Mutating a nanobody against a glutaredoxin domain-containing protein

The target is a glutaredoxin domain-containing protein: MKFTVYSKEGCSFCKKAEQMLDIAKVDYVVYKLDDHFTKEGFISEFGNSSFPRITVDGKLIGGCLDTFRFLEEKNLV

The starting nanobody binder, numbered sequentially along its chain: QLQLVESGGGLVQAGGSMRLSCAASRNIGGLTVGWHRQAPGKQRELVAKIRRTSTYYADSVKGRFTISRDNTKNTVYLQMNSLKVEDTAVYYCAADDLLYLDFYWGQGTQVTVSS

In silico complex, binder last:
């Protein structure tokens, strides 16, 4: 099970999601806007969604709140 | 912000019992509160958690440990019975708050089970 965080600079919810993933001790990678993907690519993939977007094994689970809920339901936190 | 203070740890013989307490600085209704432990050289692991009346226990402690809550004292308890040497660890109280997307830890309390 591998998480991917689509993030950007100055994003407090991105940091909260990453911290929770660290607490859960799961495997994850962080991609940064303008380093790893473009705004156009983000909109193409996720629409006009807020940051962060998080996927698990390539499947979108949502943003920061959805990540907290997912980890709780899996008893990883 | 939320502060959590653990108490009740110490030295106990194998087969014995011990009760840990986690006092919260404010009302914990609606939060998930749990106990994690970290043995020397091992990763921290979730032991038990409680949200409202729902509970979860790790397989290694089922039937021996009981988590409970006293809402009037803003306190969560971990009753540990039939203790084993393998239960030796620092036990941390933790809470998550889905409203503010925050996760809080206590400072930990040492439990040492001697044979």

All structures and binding effects here are computed predictions, not experimental measurements.

The first design is Y56F/F103V. Binder Y56 rests against target N75, and binder F103 against target M20 and I23. The pair is expected to lower affinity sharply. No reliable bound structure emerges, so contacts cannot explain the loss. The starting sequence remains the parent, the best design so far.

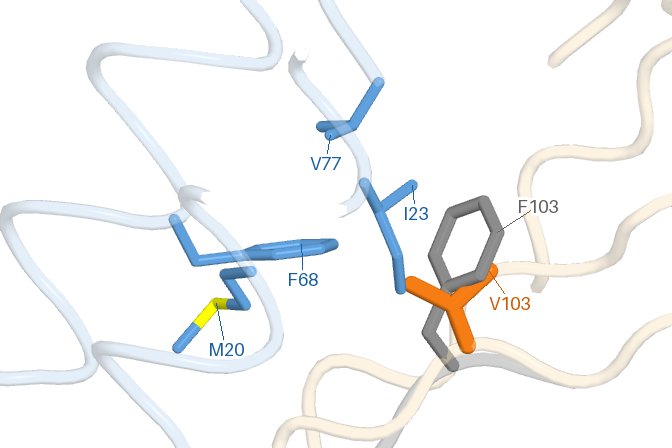
F103V beside target M20, I23, F68 and V77, with the old side chain gray, the new one orange and target residues blue. Only one of the repeated predictions is pictured each time, with dashes for its possible hydrogen bonds; the text counts only contacts that most of the models share.

D96F/D102S replaces two CDR3 aspartates: D96 touches target M20 and the like-charged E72, while D102 forms a salt bridge with target K16. In the prediction, this seems to help binding, and both mutations enter the parent. F96 lies against target M20 and F68, S102 only grazes K16, and binder R51 gains a salt bridge to E72. Trading charge repulsion for nonpolar contact may outweigh the lost bridge.

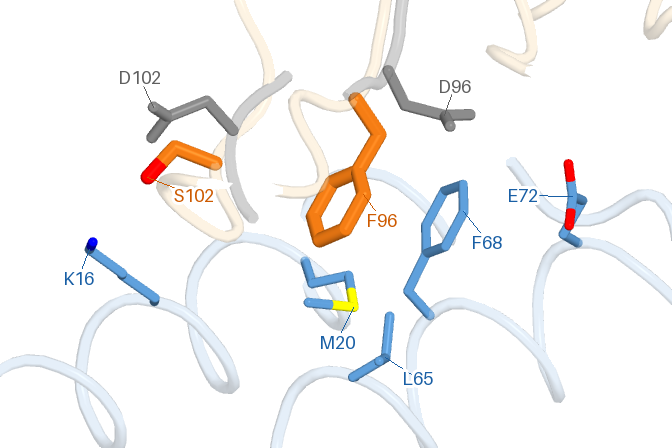
D96F/D102S with target K16, M20, L65, F68 and E72.

Y56F/Y100P alters the tyrosine against target N75 and another whose backbone hydrogen-bonds to target K16. The variant is predicted to bind far more weakly than the parent. F56 still meets N75, but P100 makes no lasting contact, and binder L101 leaves target F13. Proline may distort the loop, though the missing hydroxyl at 56 could also matter.

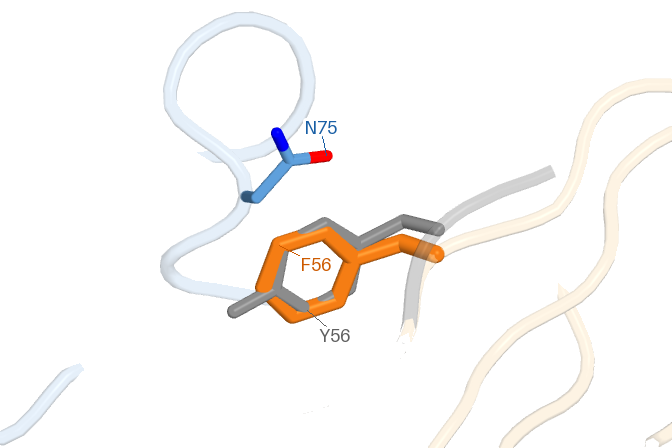
Y56F beside target N75.

In R51N/F103L, the old arginine pairs with target E72, and the old phenylalanine touches target M20, I23, F68 and V77. The mutations render the modelled binder much less sticky. Without a dependable bound structure, the cause stays open.

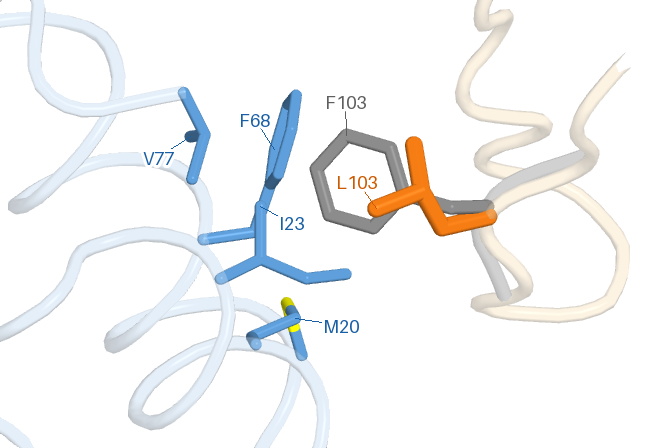
F103L with target M20, I23, F68 and V77.

Next is T32L/R52G. T32, in CDR1, hydrogen-bonds to target E72, while R52 has no steady partner. The pair likely favors complex formation, as computed, and is carried forward. L32 now meets target F68, and G52 stays out of contact. Extra nonpolar coverage is a plausible reason, although glycine could act indirectly.

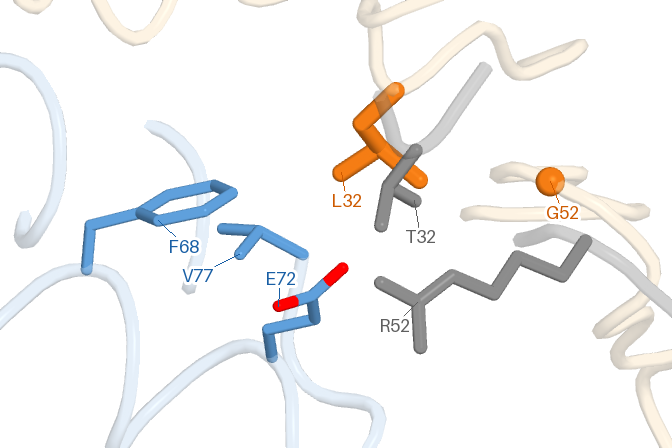
T32L/R52G with target F68, E72 and V77.

L32V/F96W changes two residues touching target F68, with F96 also reaching M20. It is expected to lower affinity greatly. Both replacements keep those contacts and W96 adds target I23 and V77, but binder F103 loses V77 and binder W105 loses I23. The bigger ring may crowd out its neighbors.

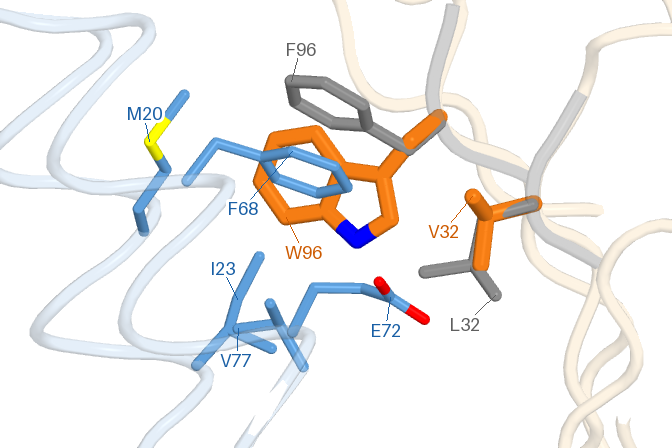
L32V/F96W with target M20, I23, F68, E72 and V77.

R51K/L101F alters the arginine bridging to target E72 and the leucine against target F13, C64 and L65. This seems to hurt predicted binding. K51 scarcely reaches E72, while F101 adds target K16, M20 and F68. The lost bridge may cost more than the ring gains, or the ring may fit poorly.

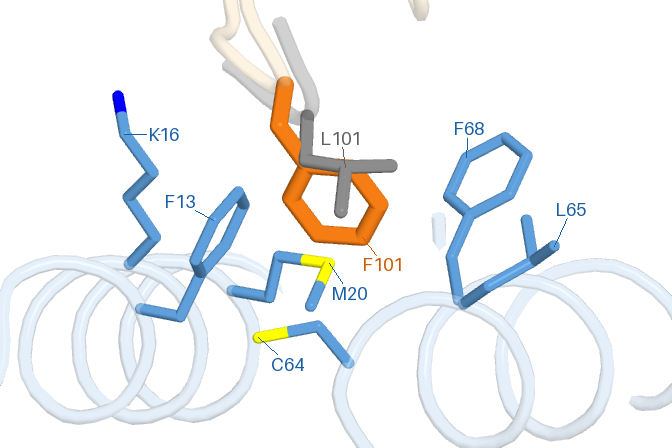
L101F with target F13, K16, M20, C64, L65 and F68.

In K49S/F103M, the original lysine hydrogen-bonds to target N75 and the backbone of E72 and V77, while F103 touches target I23 and V77. Compared with the parent, the variant is predicted to bind far more weakly. Its placement is uncertain, leaving no contacts to interpret, but serine is probably too short to replace lysine's bonds.

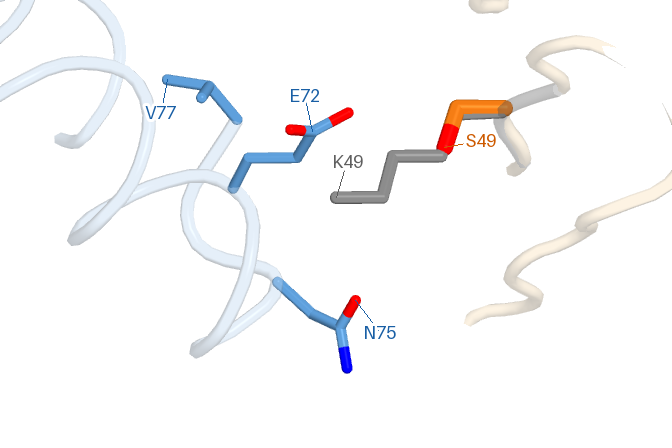
K49S laid onto the parent's pose, with target E72, N75 and V77.

F96I/F103M replaces two rings, one on target M20 and F68, the other on I23 and V77. It leaves the modelled binder far less sticky. I96 keeps only F68, and M103 leaves V77 to lie along target K16, Q19, M20 and I23. Flat aromatic side chains may fill this surface better.

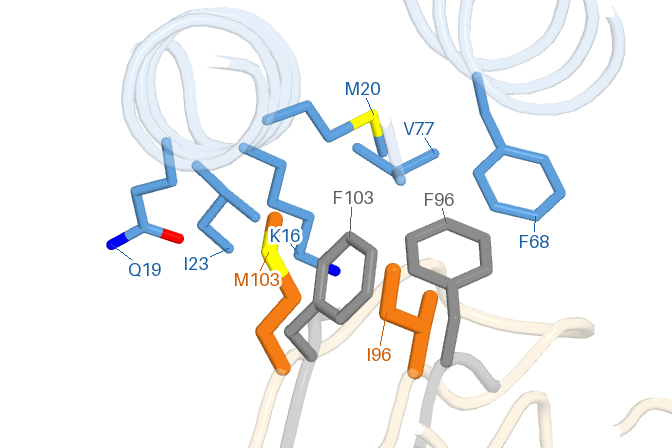
F96I/F103M with target K16, Q19, M20, I23, F68 and V77.

L32T/L101F changes the leucine on target F68 and the one on target F13, C64 and L65. By prediction, it likely disfavors complex formation. T32 regains its hydrogen bond to target E72 but gives up F68, and F101 adds target K16. Both designs containing F101 fall behind, suggesting excess bulk, though neither isolates it.

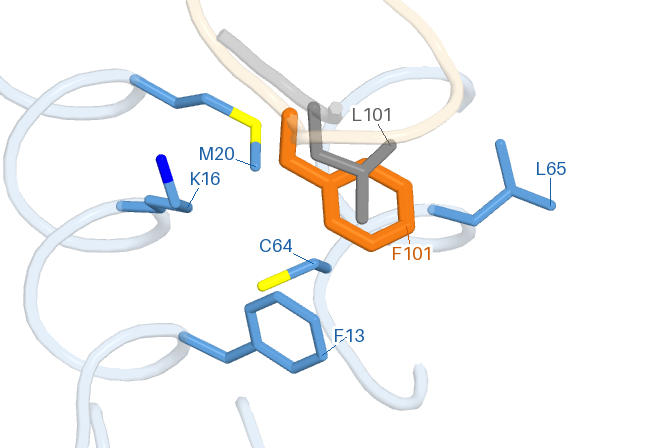
L101F with target F13, K16, M20, C64 and L65.

Y56G/L101I alters the ring against target N75 and, again, the leucine on target F13, C64 and L65. Affinity is expected to fall steeply. G56 hardly contacts N75, while I101 trades L65 for target K16. Glycine probably leaves a gap and may loosen CDR2, but isoleucine could share the blame.

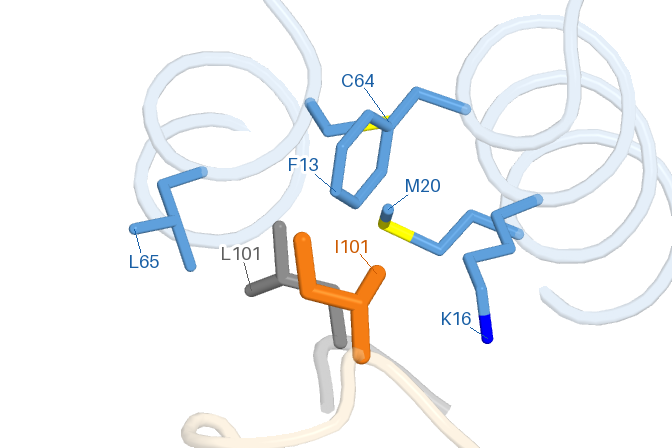
L101I with target F13, K16, M20, C64 and L65.

L32T/F96D restores two starting residues where L32 touches target F68 and F96 touches M20 and F68. This seems to hurt modelled binding. Neither replacement reaches F68: T32 just brushes target E72, and D96 sits near that same negative charge. Lost nonpolar contact and renewed repulsion are the likely costs.

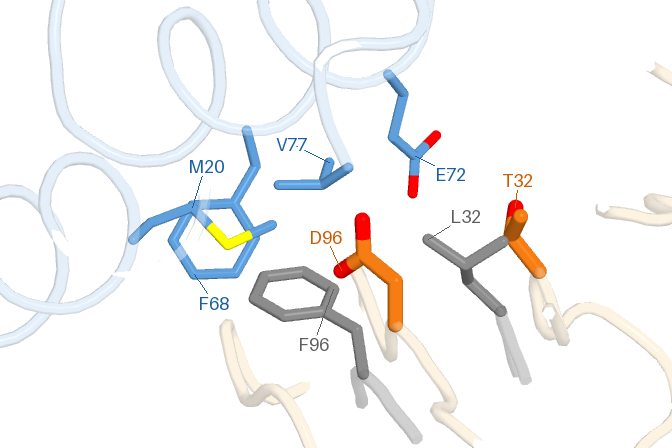
L32T/F96D with target M20, F68, E72 and V77.

In G29A/Y100D/L101V, G29 has no stable contact, Y100 bonds through its backbone to target K16, and L101 meets target F13, C64 and L65. Variant and parent are predicted to bind about equally, so the parent stays. A29 remains free, D100 keeps the backbone bond, and V101 retains F13 and C64. A backbone interaction can plausibly survive a very different side chain.

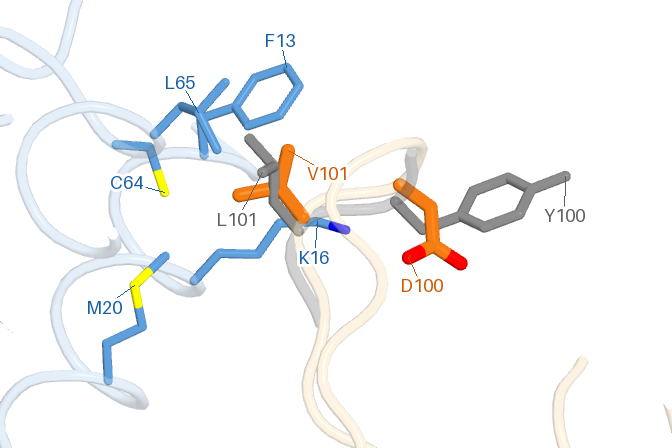
Y100D/L101V with target F13, K16, M20, C64 and L65.

F96L/L101V pairs the same leucine mutation with replacement of the ring on target M20 and F68. The binder becomes much less sticky in the prediction. L96 keeps only F68, while V101 touches target M20 and C64 and bonds through its backbone to K16. Since valine is tolerated in the previous design, suspicion falls on the lost ring.

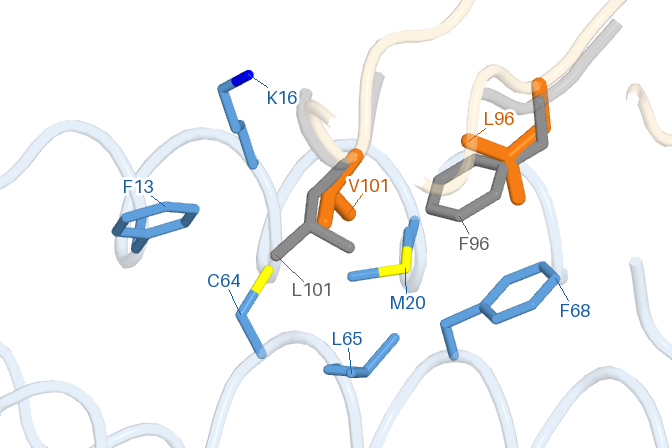
F96L/L101V with target F13, K16, M20, C64, L65 and F68.

L98P/L99T/L101V changes three CDR3 leucines: L98 touches target F68, L99 has no steady partner, and L101 covers target F13, C64 and L65. The trio likely favors complex formation, as modelled, and becomes the parent. P98 skims L65, T99 stays free, and V101 keeps leucine's partners. Binder L32, F96 and F103 gain target E72, L65 and M20, respectively. The loop may settle more snugly, but no single mutation can take the credit.

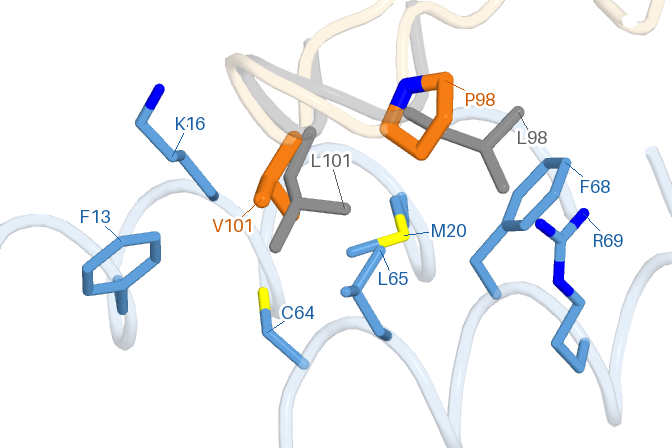
L98P/L101V with target F13, K16, M20, C64, L65, F68 and R69.

In L32H/Y56M, the leucine touches target F68, E72 and V77, and the tyrosine touches target N75. The pair is expected to reduce affinity greatly. H32 keeps F68 and hydrogen-bonds to E72 but loses V77, while M56 still meets N75. These modest shifts do not explain so large a drop.

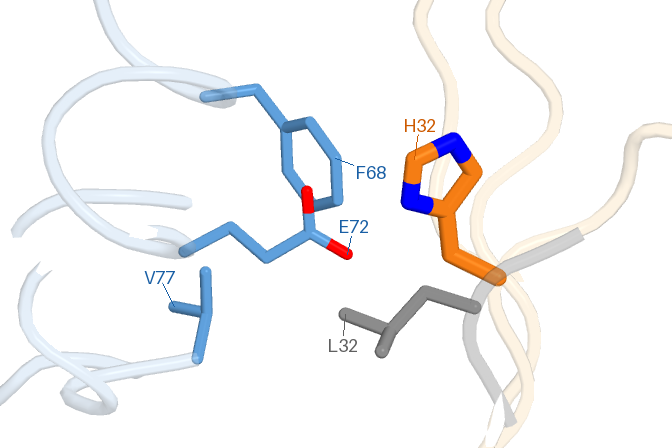
L32H with target F68, E72 and V77.

L32F/F103W enlarges that same leucine and the ring spanning target M20, I23, F68 and V77. This seems not to matter much for predicted binding, and the parent is retained. F32 keeps target F68 and E72, and W103 keeps I23, F68 and V77. Larger nonpolar groups apparently fit here together without adding benefit.

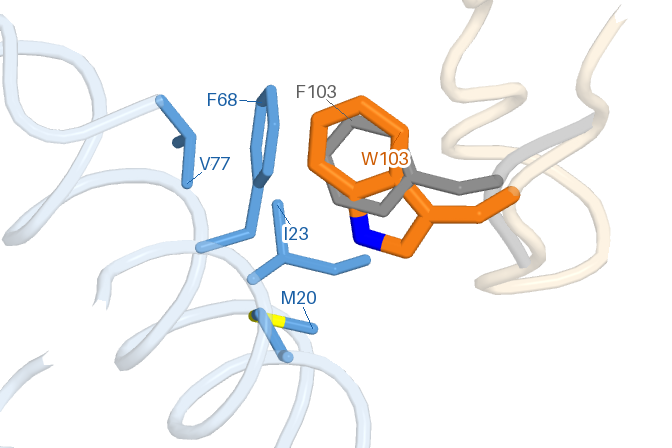
F103W with target M20, I23, F68 and V77.

The best design overall, predicted to bind far better than the start, carries T32L/R52G/F96 in place of D96, together with L98P/L99T/L101V/D102S: QLQLVESGGGLVQAGGSMRLSCAASRNIGGLLVGWHRQAPGKQRELVAKIRGTSTYYADSVKGRFTISRDNTKNTVYLQMNSLKVEDTAVYYCAAFDPTYVSFYWGQGTQVTVSS

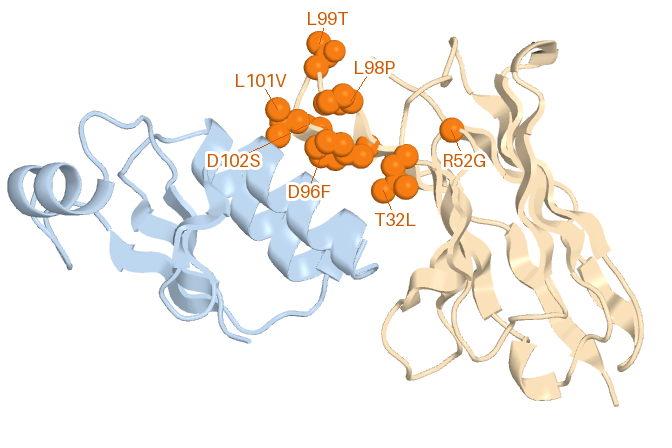
The final complex, target pale blue and binder pale orange, with side chains that differ from the start as orange spheres.

The predictions favor a binder that covers the target's nonpolar helical surface at M20, I23, L65 and F68, along with nearby V77. That means phenylalanine at binder position 96, a large aromatic residue at 103, and leucine or phenylalanine at 32. At binder position 101, valine or leucine suits target F13, C64 and L65, with valine doing best alongside binder P98 and T99.

Around this patch, the favored designs keep binder K49 bonded to target N75 and the neighboring backbone, binder R51 paired with target E72, and binder Y56 against N75. Target K16 takes hydrogen bonds from binder S102 and from the backbone at position 100, where tyrosine or aspartate can serve.

The predictions discourage a negative charge at binder position 96, near target E72, as well as aliphatic residues or tryptophan there. Designs with nonaromatic residues at 103, proline at 100, phenylalanine at 101, or replacements at 49, 51 or 56 also fare worse. Because the mutations come in groups, each of these preferences remains an inference.